# Side-chain edits in a minibinder against a nuclear transport factor 2 family protein

The target is a nuclear transport factor 2 family protein from Cyanophyceae.

Target sequence: MVPKDMLEHTTVSIEGVDNATVIRYMDDMNANDFDALIELFAPDGAMHPPFQKPIVGKEAILQFLQEDCKNLKVVPESGVEEPAEEGFEQFRVKGKVYSPWLNAWVNVAWRFSLNLEGKISLVAIEVIASPKELLKFVS

Starting binder: NEEEEEEEREVEELMEKVKRLAPKVRKGLSPKARDRLRRLMRFFRENRDEMTPEEQIALLVLMLRILQNQ

A model of the two together, with the target as the first chain:
């Protein structure tokens, strides 16, 4: 069970990653402050949720957030900075997401690519669980 | 190898469960759940050949959670 106090008045803490944009992404997602969240993206930035095509552009991303991410909870736990193409920073963050659709917590990884202005060029989210762990959710 | 063969068998078993349950359950799902299921099934159909067995299992489990969580 994820401690409830991690979602209250605080900035998330991610072991190994102190990048302000990454931290604000998580905080804004948990607050469901999608207007603030979308300002973290570059104008042509993209979000790539699992098992979907990438969603490109702030308008499309905002619509997706409003329609599909209400009451989603994110608990990032740890991450690392990764090698990146010239002009970008890249981070990989692992943690958990509560999905209202599934009524369940799912282990995920985020990969953030930030441009030189510190805006999100791409955030990709993948489900990271073993087959044994996943099979516990079905009967 | 044995591990990969086991995962491929699991994929087939999960696919069979989805095929059996979807016609029975789909009309009872909320419009939002039904749309999400449709999108996941389309993604699986169109991308399966490029997915590992583990990825296929994850996607099929998500479909089954929707079908079983009414």
């Amino acid at each position: 069970m994820v401690p409830k106090d991690m979602l209250e008045h605080t900035t998330v803490s991610i072991e190994g990653v102190d990048n302000a944009t990454v931290i604000r992404y998580m905080d804004d997602m948990n607050a469901n402050d999608f207007d603030a969240l979308i300002e973290l993206f570059a104008p042509d930035g993209a979000m790539h949720p699992p098992f979907q095509k990438p969603i490109v552009g702030k308008e499309a991303i905002l619509q997706f957030l409003q329609e599909d991410c209400k009451n989603l909870k994110v608990v990032p736990e740890s991450g690392v900075e990764e090698p990146a193409e010239e002009g970008f920073e890249q981070f990989r963050v692992k943690g958990k997401v509560y999905s209202p659709w599934l009524n369940a917590w799912v282990n995920v990884a985020w990969r953030f690519s930030l441009n030189l202005e510190g805006k999100i060029s791409l955030v990709a989210i993948e489900v990271i669980a073993s087959p044994k762990e996943l099979l516990k959710f079905v009967s | 190898n044995e591990e990969e063969e086991e995962e491929e068998r699991e994929v087939e078993e999960l696919m069979e469960k989805v095929k059996r349950l979807a016609p029975k359950v789909r009309k009872g799902l909320s419009p939002k759940a039904r749309d999400r299921l449709r999108r996941l099934m389309r993604f699986f159909r169109e991308n399966r050949d490029e997915m590992t067995p583990e990825e296929q299992i994850a996607l099929l489990v998500l479909m089954l959670r929707i079908l079983q969580n009414q």

All structures and outcomes here are computed predictions, not measurements, and real binding may differ.

## The binder's third helix and neighbouring positions

The first mutant combines the binder edits M51->W and R65->Y, and it ranks lower than the starting design, which remains the running best. Originally, M51 in a binder loop rests against target F51, while R65 in helix 3 hydrogen-bonds to the backbone of target L102 and N103. The mutant cannot be placed reliably on the target, so its contacts are unknown and neither aromatic residue can be blamed alone.

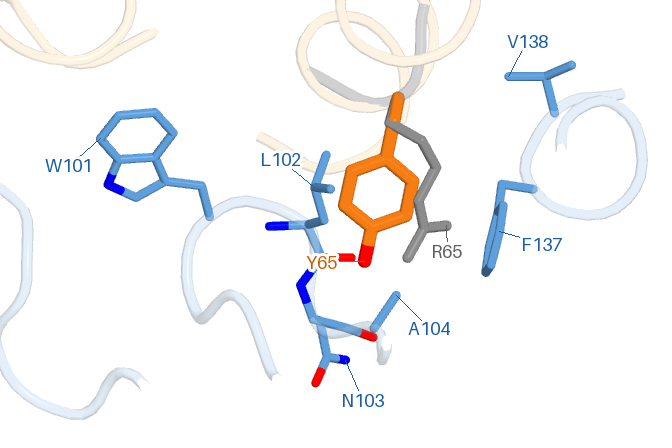
R65->Y, overlaid on the earlier pose, with the old side chain in gray, the new one in orange and target residues including L102, N103 and F137 in blue. The close-ups each come from a single predicted structure, whose polar contacts are dashed; a bond that most other predictions lack is treated as absent in the text.

Together, E7->L, D35->R and L62->I come out ahead in the prediction. In helix 1, L7 settles against target P131, which the glutamate only grazed. In helix 2, R35 forms a salt bridge with target E67, where the aspartate had no stable partner. I62 keeps the leucine's contacts with target F51 and L102. Better nonpolar contact and charge pairing may both help, and all three edits are carried forward.

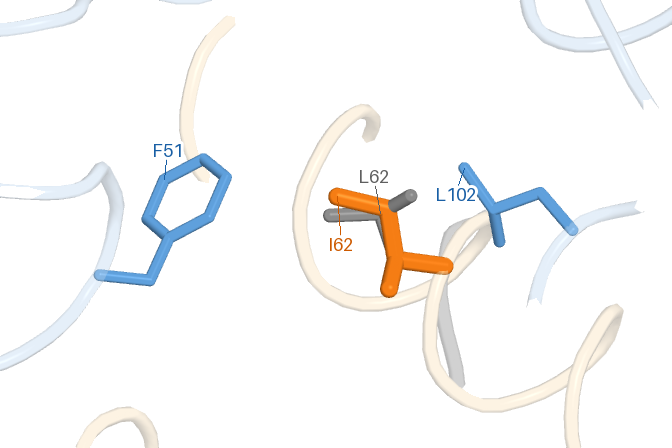
L62->I beside target F51 and L102.

V61->L, in helix 3, scores below the running best and is dropped. The valine sits among target L134, F137 and V138. Leucine exchanges F137 for target L135, while binder L14 loses its own contact with L135, suggesting that the longer side chain disturbs a close fit.

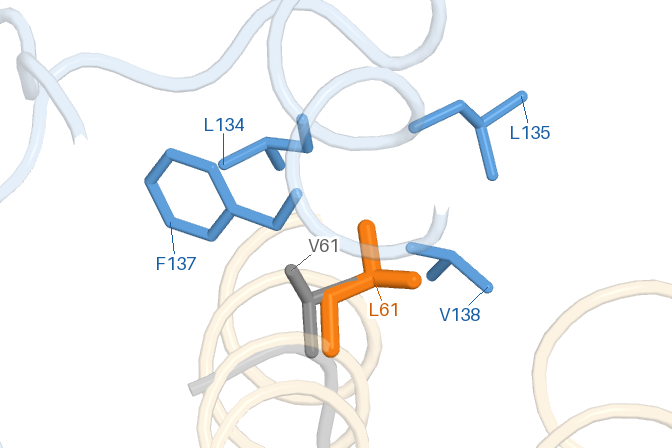
V61->L among target L134, L135, F137 and V138.

With R65->L, the design ranks higher and becomes the running best. Leucine gives up the arginine's hydrogen bonds to the backbone of target L102, N103 and F137, but stays against L102 and F137 and adds target V138. This hydrophobic patch appears to suit a compact nonpolar side chain better than a charged one, which is costly to remove from water.

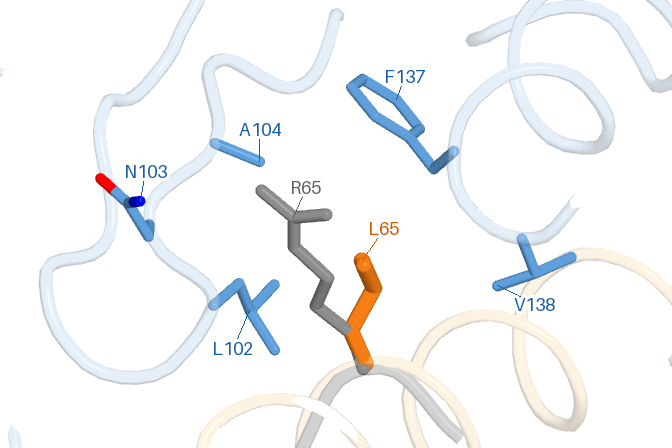
R65->L with target L102, N103, F137 and V138.

## The second helix and the adjoining loop

F43->Y, in helix 2, ranks about level with the running best and is not kept. Either ring lies against target F51 and Q52, and the added hydroxyl finds no new partner.

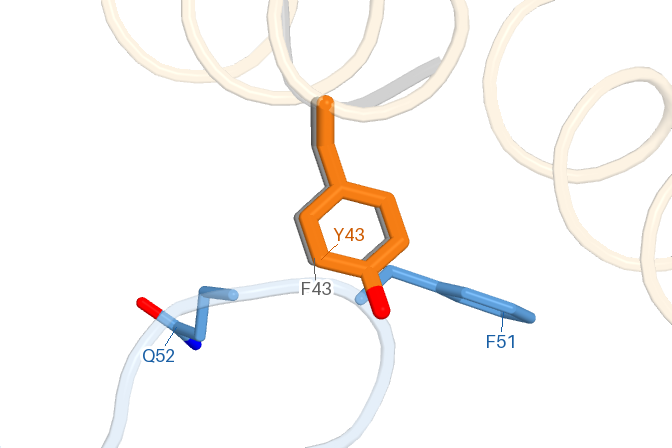
F43->Y next to target F51 and Q52.

The K32->G mutant scores above the running best and replaces it. The helix 2 lysine leaned on target W101, which glycine hardly reaches, while binder N69 gains contact with target L102. Removing the side chain may let the end of helix 3 settle closer, although the local contacts do not explain the gain.

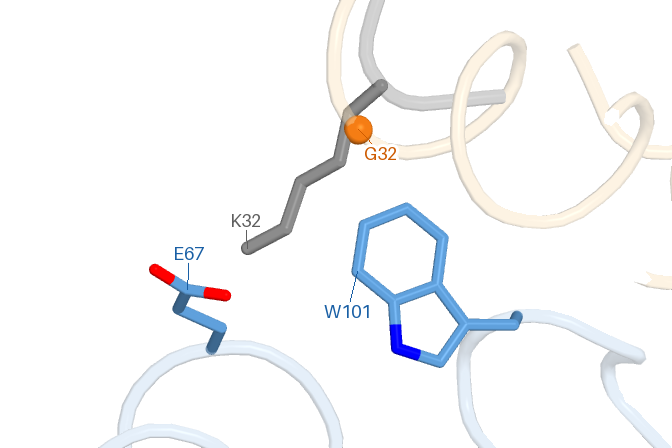
K32->G near target E67 and W101.

Reversing a charge with R35->E leaves the ranking essentially unchanged, so arginine stays. By now R35 only skims target E67 and D68, and glutamate makes no lasting contact. Binder R39 also loses a hydrogen bond to target Q52. The charge at position 35 seems to matter little in this background.

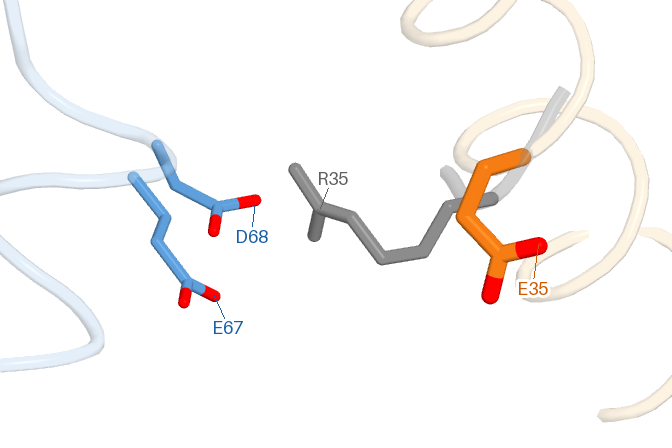
R35->E with target E67 and D68.

M51->G ranks far worse and is discarded. The loop no longer touches target F51, the binder shifts, and its A58, V61 and N69 lose contact with target F51, F137 and N103, respectively. Methionine may help position helix 3, a role that flexible glycine would fill poorly.

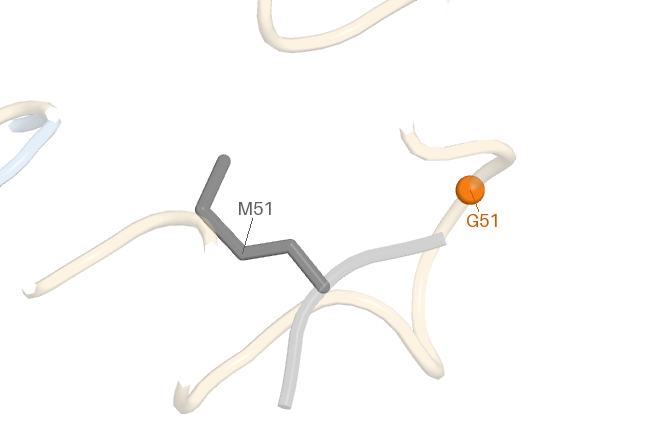
M51->G, with the earlier binder overlaid on the new pose.

## Around target F51 and L102

The combination of I62->W, L65->R and Q68->M comes out behind in the prediction, and none of these helix 3 edits is retained. W62 extends the isoleucine's contacts to target P50 and V127, R65 recovers its backbone hydrogen bonds, and M68 meets target V138, which glutamine only brushed. However, binder I57 parts from target L135, and binder I66 and N69 from target L102. Undoing the favorable leucine edit probably contributes, and the bulky tryptophan may displace its neighbours.

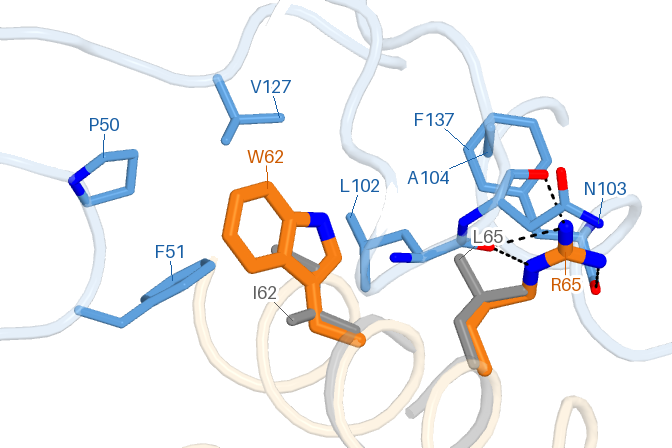
L65->R and I62->W with target residues including P50, F51, L102 and V127.

M51->A scores far below the running best, so methionine stays. Alanine falls short of target F51, and binder V61 again separates from target F137. Because alanine and glycine both fare badly, the missing side chain is a likelier cause than glycine's flexibility alone.

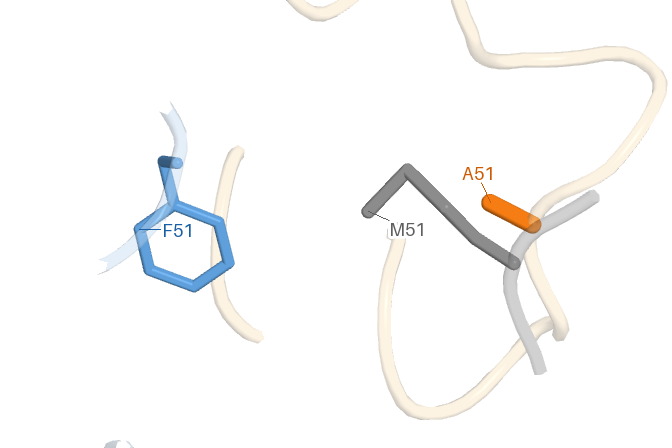
M51->A and target F51.

A mutant carrying R36->A, E54->A and E55->D ranks about the same and is not adopted. A36 in helix 2 loses the salt bridge to target D68 but still touches target W101. In helix 3, A54 keeps contact with target P131, and position 55 remains at the fringe of target F51. The salt bridge appears dispensable, unless the other edits offset its loss.

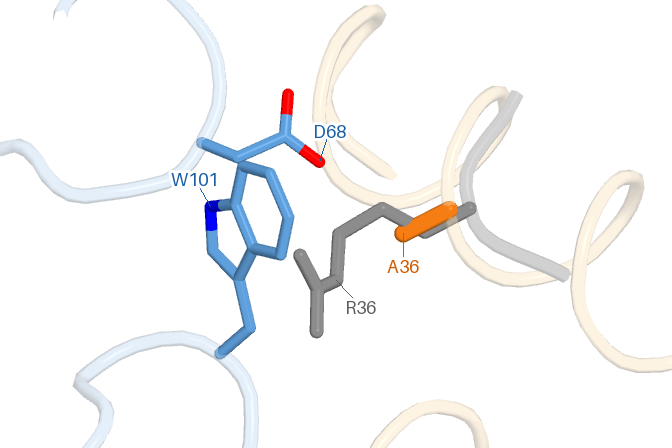
R36->A beside target D68 and W101.

Pairing E6->R with E55->P ranks better, and both edits are carried forward. Position 6 in helix 1 has no stable target contact before or after, and P55, like the glutamate, only grazes target F51. Elsewhere, binder L40 gains contact with F51 as binder M51 loses it, and binder I57 reaches target L134. Proline often suits the first turn of a helix and may adjust how helix 3 sits, but its effect is not isolated. The result also suggests that M51 matters for more than touching F51.

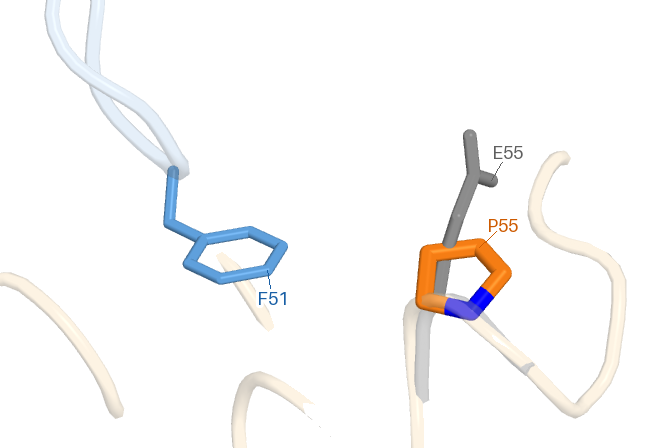
E55->P near target F51.

## Beside target W101 and N103

N69->Q, at the end of helix 3, ranks far lower and is rejected. Asparagine lies against target N103, whereas the longer glutamine turns to target L102 and hydrogen-bonds to its backbone. Binder I66 gains target W101, but binder L40 loses target F51. The extra reach may draw the binder into a less favorable position.

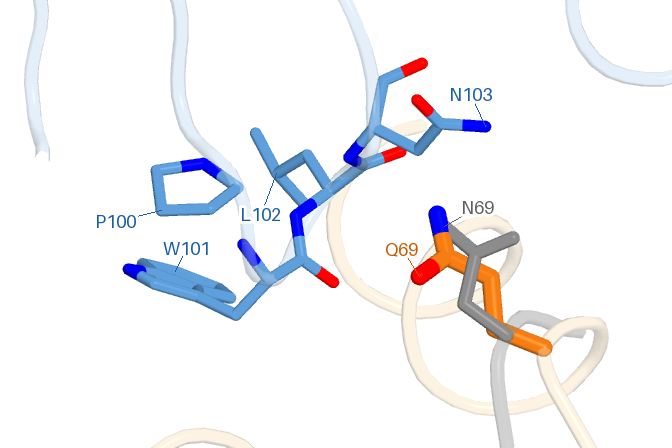
N69->Q with target P100, W101, L102 and N103.

A33->N comes out behind the running best, and alanine is kept. Both residues make only marginal contact with target W101, yet binder R36 no longer lies against target D68, and binder L40 leaves target F51. Asparagine is less favorable in helices and may perturb helix 2.

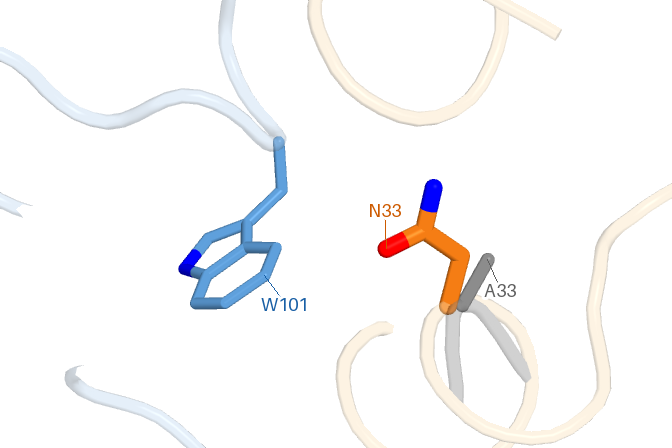
A33->N near target W101.

## The hydrophobic centre and its rim

V61->T scores far below the running best and is dropped. Threonine keeps the valine's contacts with target L134 and V138 but loses target F137, and binder I57 separates from L134. The two side chains have similar shapes, so the likely cost is a hydroxyl placed in nonpolar surroundings.

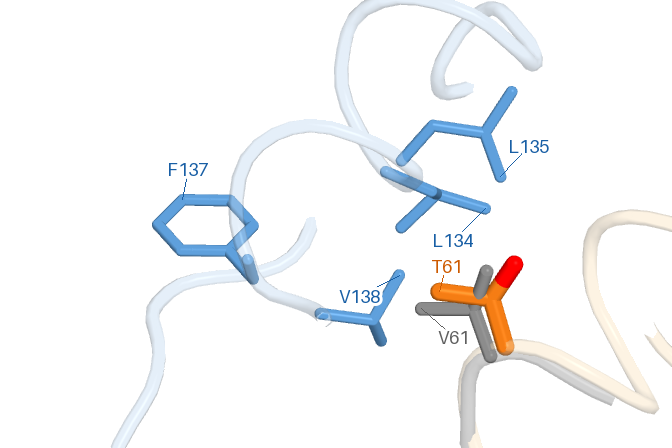
V61->T among target L134, L135, F137 and V138.

Introduced together, A58->F, V61->I and Q68->I rank far worse and are discarded. In the running best, A58 meets target F51, V61 fits among target L134, F137 and V138, and Q68 lies at the edge of that patch. The mutant has no dependable predicted placement. Crowding along helix 3 is plausible, but no contacts are available to confirm it.

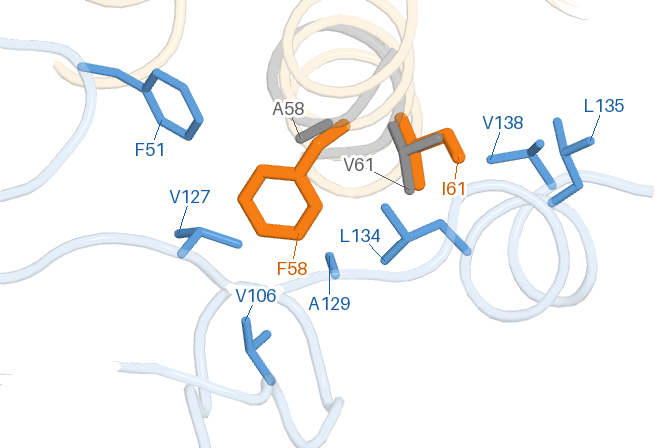
A58->F and V61->I with target residues including F51, V127, L134 and V138.

A33->N with L40->Y comes out roughly even, leaving the running best unchanged. N33 still hardly reaches target W101, while Y40 keeps the leucine's contact with target F51 and adds W101. Binder M51 and I66 gain contacts with those same rings, respectively, but binder R36, R39 and I62 lose interactions with target D68, Q52 and L102. Since A33->N alone ranks lower, tyrosine appears to compensate for it.

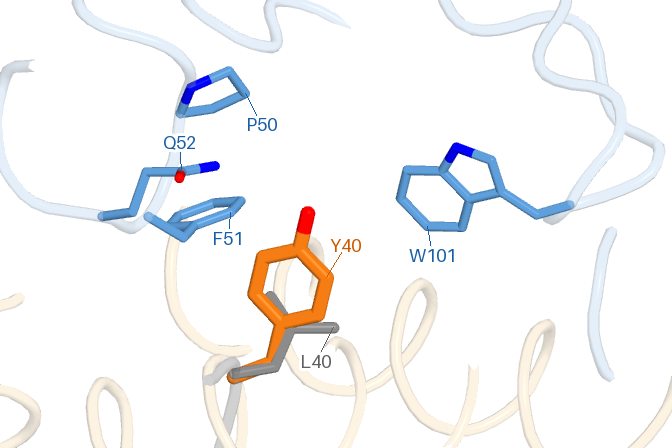
L40->Y with target P50, F51, Q52 and W101.

On its own, A58->F falls far behind in the prediction and is not kept. The ring retains the alanine's contact with target F51 and reaches target V127 and L134, but binder L40 loses F51. A small residue here probably lets both helices close around F51, and this edit could account for much of the earlier triple mutant's decline.

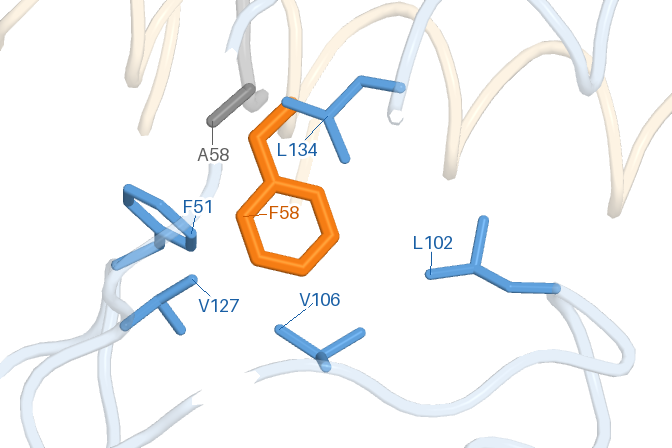
A58->F among target F51, L102, V106, V127 and L134.

The mutant with L40->Y, F43->Y and N69->Q ranks lower and is set aside. Y40 again adds target W101, and Y43 stays against target F51 and Q52. Q69 trades contact with target N103 for a hydrogen bond to the W101 backbone. Glutamine is the likeliest liability given its effect alone, and the tyrosines may soften the loss.

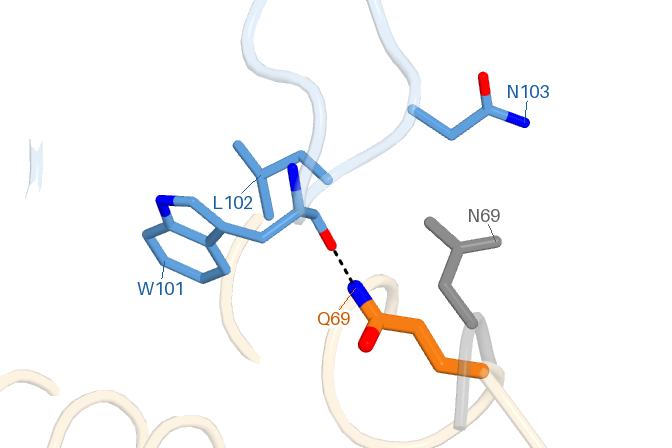
N69->Q beside target W101, L102 and N103.

## The whole interface

The best design overall carries E6->R, E7->L, K32->G, D35->R, E55->P, L62->I and R65->L. It ranks far better than the starting binder, and its interface is predicted with confidence.

Final binder: NEEEERLEREVEELMEKVKRLAPKVRKGLSPGARRRLRRLMRFFRENRDEMTPEPQIALLVIMLLILQNQ

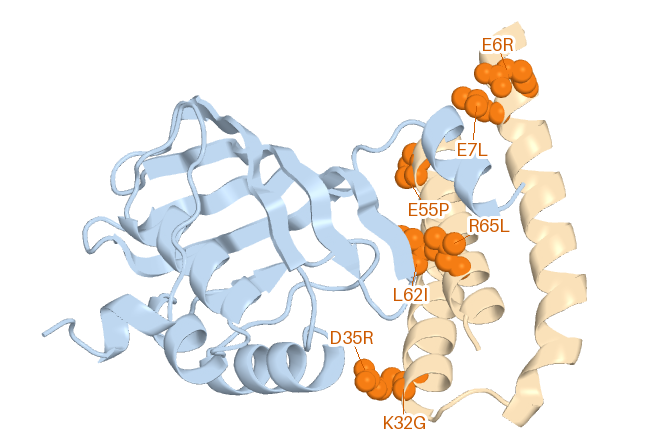
The final complex, with the target in pale blue, the binder in pale orange and side chains that differ from the start as orange spheres.

The predictions favor a closely fitted hydrophobic face. Binder L40, F43, A58, L59 and I62 surround target F51, and binder I62, L65 and I66 cover target L102. Binder L7, L14, I57, V61 and L64 line the target helix running from P131 to V138. The clearest preferences on the binder are for small alanine at 58, nonpolar valine at 61, leucine over arginine at 65, asparagine over glutamine at 69, glycine over lysine at 32 and methionine at 51. Position 43 accepts phenylalanine or tyrosine, while L7, I62, R6 and P55 are supported only as parts of combined edits.

Binder R35, R36 and R39 pair with target D68, although replacing R35 or R36 makes little difference in the mutants tried. The predictions disfavor shrinking binder position 51, placing a large ring at 58, making 61 longer or polar, and lengthening 69, even when the change brings new contacts or a hydrogen bond.